Fitting a minibinder to the strands and loops of an actinomycete toxin

A surface that mixes oily and charged groups asks a binder to cover nonpolar side chains without stranding their polar neighbours away from water. The site on this toxin from Actinomycetes posed that problem, with tryptophan, valine and isoleucine on its strands, exposed backbone in its loops, and acidic and basic residues nearby.

The target sequence was: MGNQQPEEDPDDVHEEIEEPVIVESAHRHGVAEEDMLHALRFAITHVGQDDDMVMFIGPDRAGSLIEVGVVTWHGILAIVHAMSPAREKYLKR

The starting design, a 93-residue helical minibinder, was: SLTAEEELRPPPSPAFQRAFKDMTREDLVKLALQYFKNEARQRGLPLTPAETAELRRTITEAVADIDPKSYEAPVDVRVRLYAGFEAFLARKQ

This is the structural model for those sequences.
């Protein structure tokens, strides 16, 4: 999703890929940035939060499910939280 | 600002504002950098890596005395950098 290459265009242009910005709070639980991006790209579900944060649940590069919290500002996705393993409340049974 | 309508864009969402309370100055730099990169790309003038690095330094200097936890910080950064960014894009064309 966020890392998709644009189509080949002579202008090398304007195909908008939203590149997430990873903020400091996202590192508090030791999840690698590459795993955050992987989980966001391959997310299996998402859950809205009370404060309009969306929690994405997806695999890290080793296949373990992690949670990645995302907010949006002026079209920019900001990863503000990541935790491995994903908390049980985000895993539907 | 880049345009008057862009200065009238709504403030960050409540979810972003809550996450913003833990924002560091480096986070503000990352967000502002991505904003200007997206603006340049949308105008068909994508920044080179060297231009991106220089813009990052300019933004870092511009935010040195801004409280990064203020919800107004993204607006303050844009106001401070607007004329320089527009002039840079004009030269790049």
């Amino acid at each position: 999703m966020g890392n998709q290459q644009p189509e080949e265009d002579p202008d090398d242009v304007h195909e908008e890929i939203e590149e997430p910005v990873i903020v400091e709070s996202a590192h508090r639980h030791g999840v690698a940035e590459e795993d955050m991006l992987h989980a966001l790209r391959f997310a299996i579900t998402h859950v809205g939060q009370d404060d309009d944060m969306v929690m994405f649940i997806g695999p890290d590069r080793a296949g373990s499910l992690i949670e990645v919290g995302v907010v949006t500002w002026h079209g920019i996705l900001a990863i503000v939280h990541a935790m491995s393993p994903a908390r049980e409340k985000y895993l539907k049974r | 600002s880049l345009t008057a309508e862009e200065e009238l864009r709504p403030p960050p969402s409540p979810a972003f504002q809550r996450a913003f309370k833990d924002m560091t100055r480096e986070d503000l730099v990352k967000l502002a950098l991505q904003y200007f990169k997206n603006e340049a790309r949308q105008r068909g003038l994508p920044l080179t890596p060297a231009e991106t690095a220089e813009l990052r330094r300019t933004i870092t200097e511009a935010v040195a005395d801004i409280d990064p936890k203020s919800y107004e910080a993204p607006v303050d950064v844009r106001v401070r950098l607007y004329a320089g960014f527009e002039a840079f894009l004009a030269r790049k064309q």

A script chose mutations in the binder and applied them to the parent sequence, meaning the best design so far. Every structure and outcome here came from a computer prediction, and none from a lab measurement.

At the start, the binder's second helix lay against target D51, V71, W73 and V80, with salt bridges from binder R18 to target D51 and from binder D22 to target R28. Its third helix ran past target residues V21 to E24 and also met W73, H74 and I76.

The first design, P14->K/R78->F, outperformed the starting sequence in silico. Position 14, in the second helix, only grazed target D51 as either residue. In the fifth helix, R78 had brushed target H74, whereas F78 settled against target W73 and I76. A phenyl ring suits such nonpolar neighbours better than a charged group does, but the mutations came together and neither can take sole credit. The binder also repositioned, bringing its L8 onto target W73 and losing the salt bridge to target R28. This design became the parent sequence.

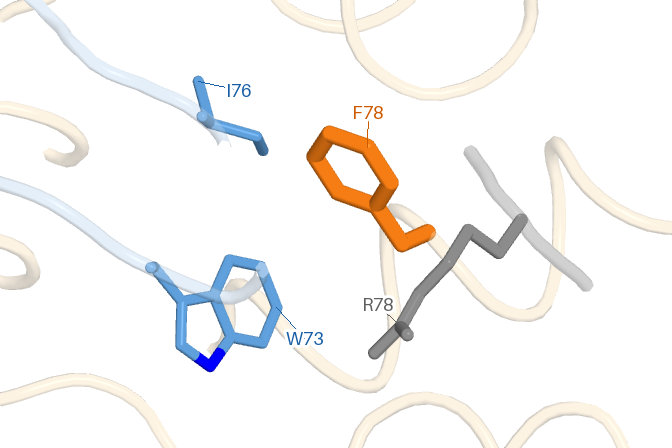
R78->F beside target W73 and I76, with the old side chain in gray, the new one in orange and target residues in blue. Dashes in these pictures mark polar contacts in a single prediction; the text counts only contacts that most of the models share.

D27->S/P49->F was predicted to be harmless, with no real gain. In the third helix, D27 had only skimmed target V21 to E24, and serine made a hydrogen bond to E24. In the fourth helix, P49 had no lasting partner, while F49 lay along target E8, P10, D12, V13 and H14 and formed backbone hydrogen bonds there. That acidic, proline-containing stretch may be too flexible to reward contact. Neither mutation was kept.

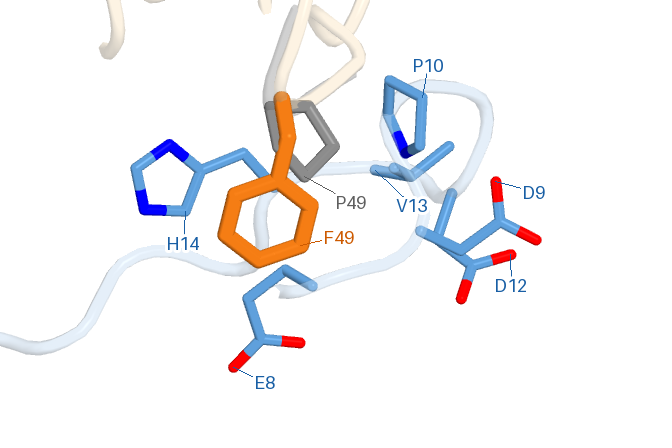
P49->F with target E8, D9, P10, D12, V13 and H14.

A19->Y left predicted affinity about the same. Alanine in the second helix had touched target V80. Tyrosine also reached target M53 and V71 and hydrogen bonded to D51, but the binder shifted, and its R9 and P10 lost backbone hydrogen bonds to the target around W73 and H74. Gains and losses may have cancelled, and the parent sequence stayed.

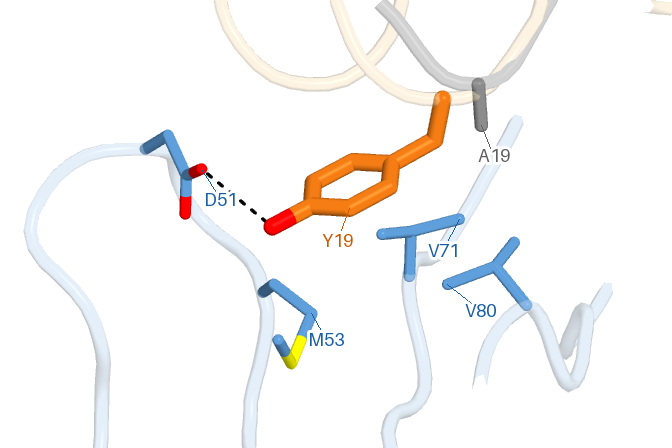
A19->Y with target D51, M53, V71 and V80.

On its own, P49->L was also predicted to be harmless. Neither proline nor leucine held a contact with the target, so the new nonpolar side chain apparently had nothing to cover. It was not adopted.

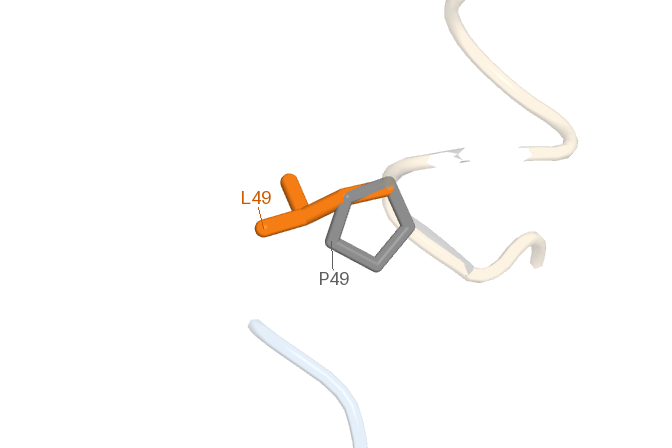
P49->L, with no target residue close enough to draw.

The charge reversal R9->E performed about as well as the parent sequence in silico. This first-helix position had a backbone hydrogen bond to target H74 both before and after, which probably explains why the side chain's charge mattered so little. Arginine stayed.

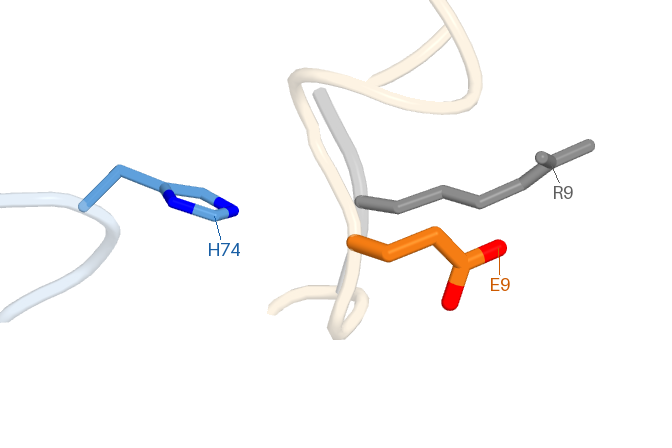
R9->E beside target H74.

With Y35->R, predicted affinity decreased. From the third helix, tyrosine had rested against target H74 and I76, and arginine retained only I76. A flat aromatic ring likely fits between a histidine and an isoleucine better than a flexible, charged chain that needs water or an acidic partner. The mutation was dropped.

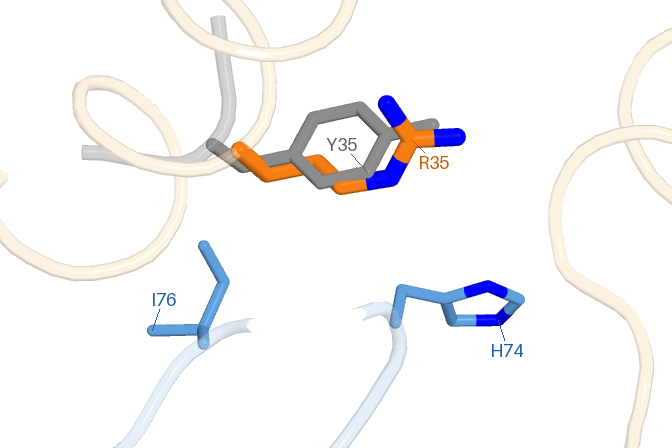
Y35->R with target H74 and I76.

Next door, Q34->A was predicted to be helpful. Glutamine had hydrogen bonded to the backbone of target E19 and L77 and leaned on I76, while alanine only lightly touched target V21 and I76. Meanwhile, binder K30 regained a hydrogen bond to the backbone of target I22. The smaller residue may have let the third helix sit more comfortably, and glutamine's bonds may not have repaid the cost of taking its amide out of water. A34 joined the parent sequence.

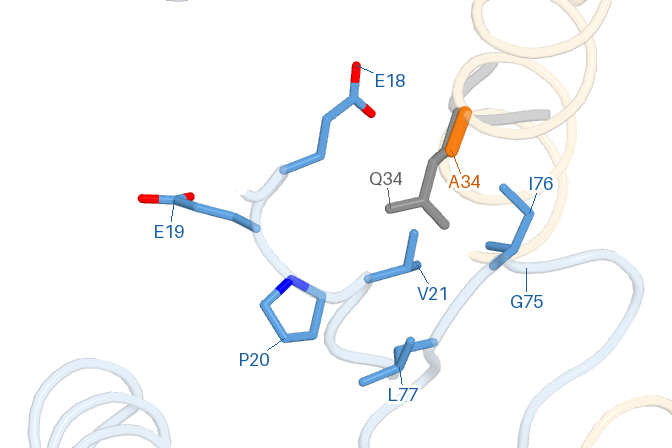
Q34->A with surrounding target residues, including E19, V21, I76 and L77.

V77->A underperformed in silico by a wide margin. Neither residue at this fifth-helix position had a persistent target contact, though binder V75 lost touch with target W73 and binder P10 lost its backbone hydrogen bond to H74. Valine may support the helix that presents F78, an effect that interface contacts cannot establish. V77 was retained.

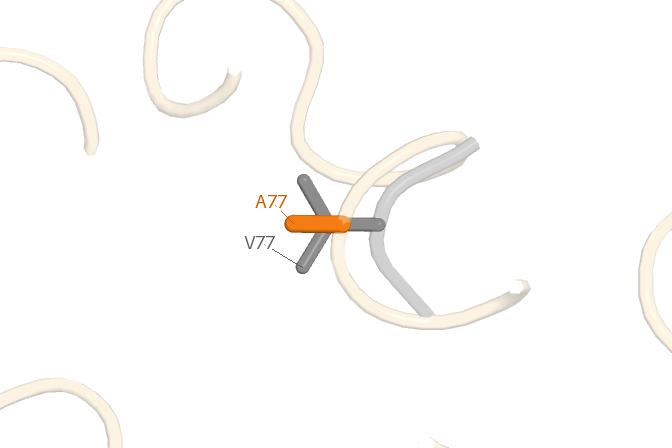
V77->A, with no target residue within drawing range.

A19->Y, tried again now that the parent sequence carried A34, was predicted to be harmful. Tyrosine added target M53 to alanine's contact with V80, but this time made no hydrogen bond to D51. Binder F16 lost target V71, and binder P10 lost its backbone bonds to target W73 and H74. The bulky ring seems to have paid its way only in the earlier arrangement, where its hydroxyl had a partner. Alanine stayed.

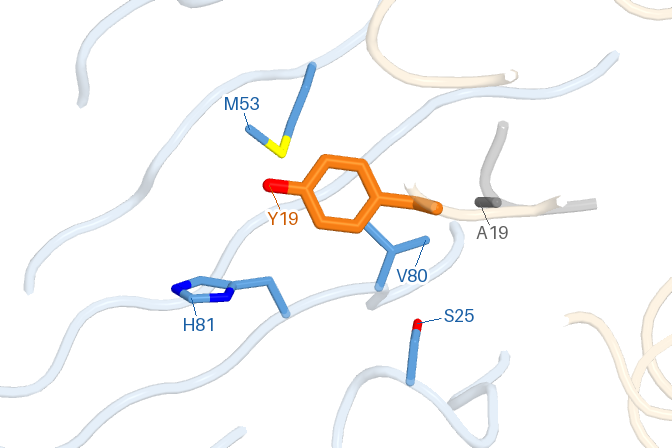
A19->Y with target S25, M53, V80 and H81.

For A19->Y/E54->A, predicted affinity decreased sharply. Tyrosine again met target M53 and V80, the P10 bonds again disappeared, and binder P12 came away from target W73. Position 54, in the fourth helix, had no regular target partner as either residue. The larger drop than with tyrosine alone suggests that removing E54 added a cost, which its contacts do not explain. Both mutations were discarded.

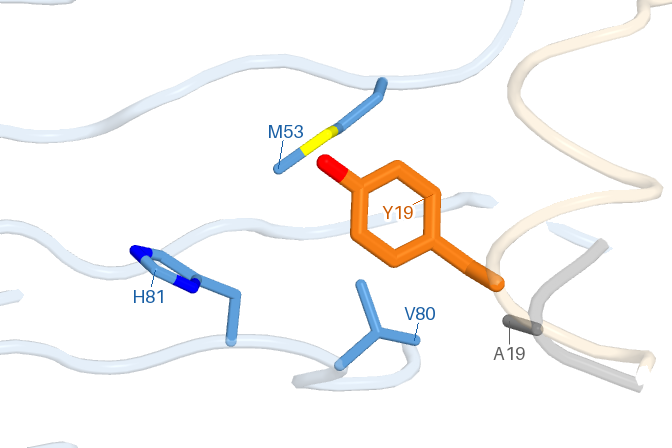
A19->Y from the A19->Y/E54->A design, with target M53, V80 and H81.

Y82->H underperformed the parent sequence in silico. Neither side chain at this fifth-helix position engaged the target consistently, so the interface offered no explanation. The smaller, more polar ring may have served the binder's own fold less well, and tyrosine was kept.

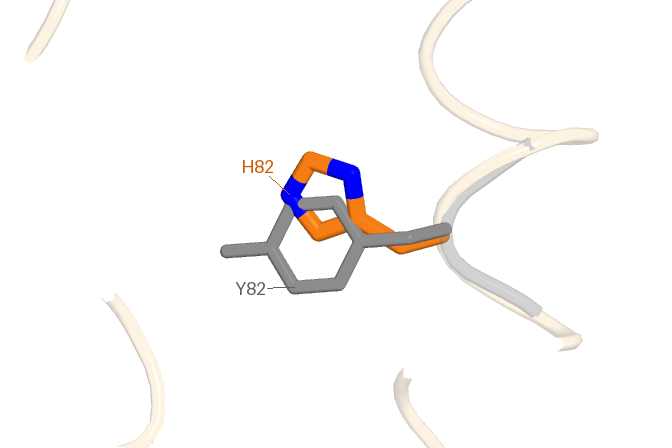
Y82->H, with no target residue near enough to show.

R41->Y was predicted to be harmful. In the third helix, arginine had formed a salt bridge with target E18, and tyrosine traded this for contact with target H14. A positive charge plausibly suits this glutamate-rich stretch of the target better than a neutral ring. R41 remained.

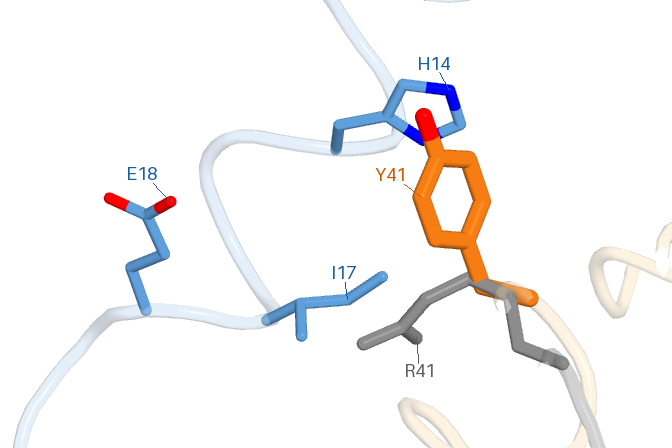
R41->Y with target H14, I17 and E18.

Predicted affinity increased with P74->F. Both residues lay against target W73 from the fifth helix, with phenylalanine offering a broader surface and, unlike proline, a backbone NH. Binder D22 recovered its salt bridge to target R28, binder K30 touched target V21, and binder L8 rested on target H74. Backbone hydrogen bonds from binder L8 and P10 were lost, so those were evidently dispensable here. The gain could have come from the ring or from removing proline, and F74 entered the parent sequence.

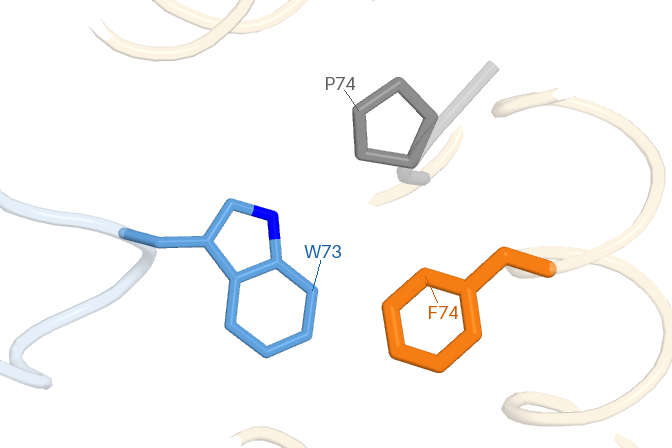
P74->F against target W73.

D27->Y was predicted to be strongly harmful. Aspartate had touched target V23 and hydrogen bonded to the backbone of E24. Tyrosine spread over target I22, V23 and E24 but lacked that bond, and binder K30 lost its bond to the target I22 backbone. Since serine had been tolerated in an earlier double mutant, the likely trouble was bulk and lost hydrogen bonding more than lost charge. Aspartate stayed.

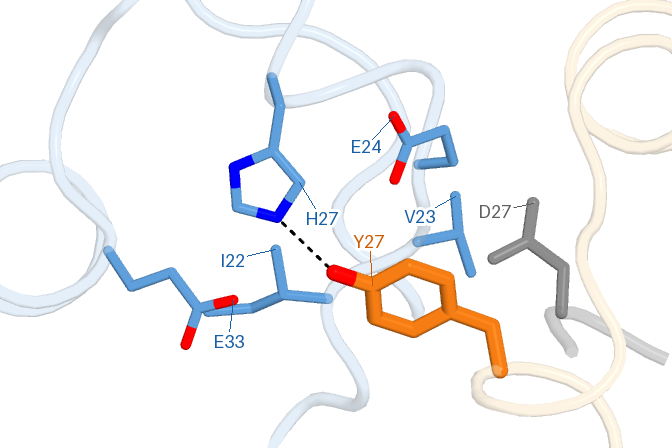
D27->Y with target I22, V23, E24, H27 and E33.

F74->L roughly matched the parent sequence in silico. Leucine did not maintain phenylalanine's contact with target W73, although binder Y71 moved against that residue. An aromatic ring at 74 therefore seemed optional, and the earlier gain may have owed something to replacing proline. F74 was left in place.

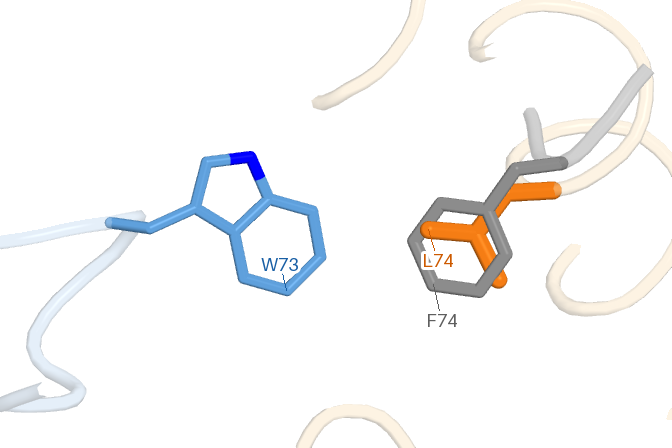
F74->L near target W73.

With the larger ring of F74->W, predicted affinity was essentially unchanged. Tryptophan kept the contact with target W73, while binder L31 gained target I76 and binder Y35 lost target W73. The extra bulk appeared to redistribute contacts without improving the fit, and it was not carried forward.

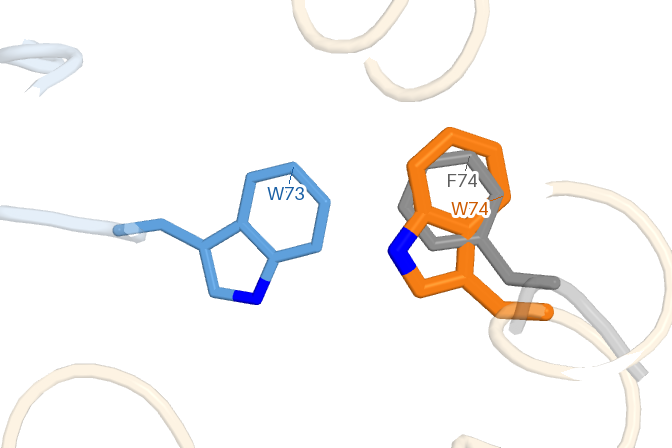
F74->W against target W73.

T24->P was predicted to be harmless. In the loop between the binder's second and third helices, both residues touched target E24. That contact apparently did not depend on threonine's hydroxyl, and the parent sequence was unchanged.

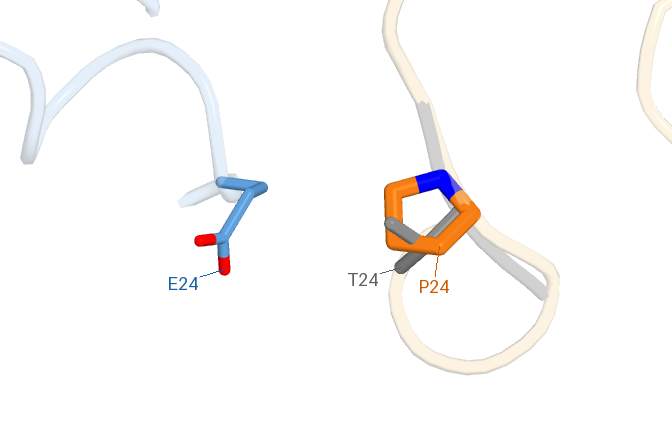
T24->P beside target E24.

S13->Y/R18->N neither outperformed nor underperformed in silico. At loop position 13, tyrosine touched target D52 just as serine had. In the second helix, asparagine gave up arginine's salt bridge to target D51 and found no replacement. That bridge may have been worth little, although compensation by tyrosine cannot be excluded. Neither mutation was adopted.

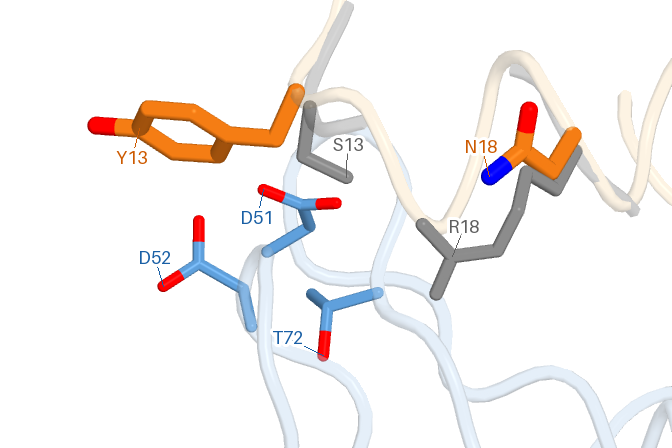
S13->Y/R18->N with target D51, D52 and T72.

D22->L made little difference to predicted affinity. This second-helix position exchanged a salt bridge with target R28 for contact with target S25. Charge pairs near water often contribute little overall, which may be why the trade was even. D22 was retained.

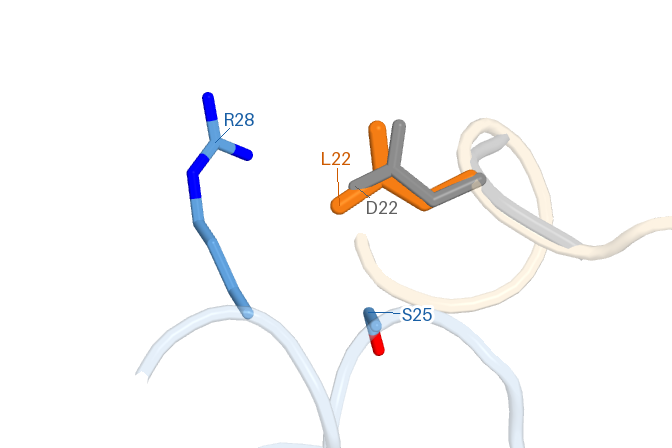
D22->L with target S25 and R28.

The best design overall combined P14->K/Q34->A/P74->F/R78->F. It far outperformed the starting sequence in silico, and its interface was predicted with confidence.

Its sequence was: SLTAEEELRPPPSKAFQRAFKDMTREDLVKLALAYFKNEARQRGLPLTPAETAELRRTITEAVADIDPKSYEAFVDVFVRLYAGFEAFLARKQ

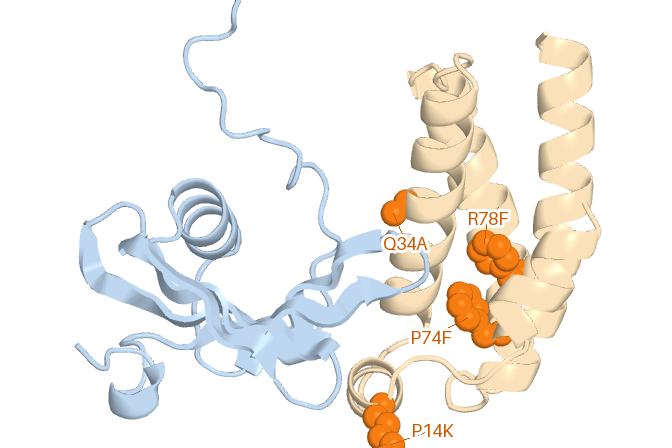
The final complex, with the target in pale blue, the binder in pale orange and the side chains that differ from the start as orange spheres.

The predictions favored a nonpolar and aromatic cover over target W73, H74 and I76. Binder L8, F16, L31, Y35, F74 and F78 gathered around W73, and Y71 hydrogen bonded to it. Tyrosine was preferred to arginine at 35, and phenylalanine at 78 was part of a favorable pair with K14. At 74, phenylalanine beat proline, and leucine or tryptophan served about as well.

Around that patch, the predictions favored small side chains, with alanine at binder 34 beside target I76 and at binder 19 beside target V80. Along target I22 to E24, they favored hydrogen bonding from a compact polar residue at binder 27, supported by K30. Arginine was preferred to tyrosine at binder 41, near the target's acidic stretch, whereas the salt bridges to target D51 and R28 looked replaceable.

The changes to avoid, by these predictions, were a bulky ring at binder 27 or, with A34 present, at 19, and a switch from ring to charge at 35. Replacing binder V77 or Y82, and probably E54, was also disfavored, even though none of them held a lasting contact with the target.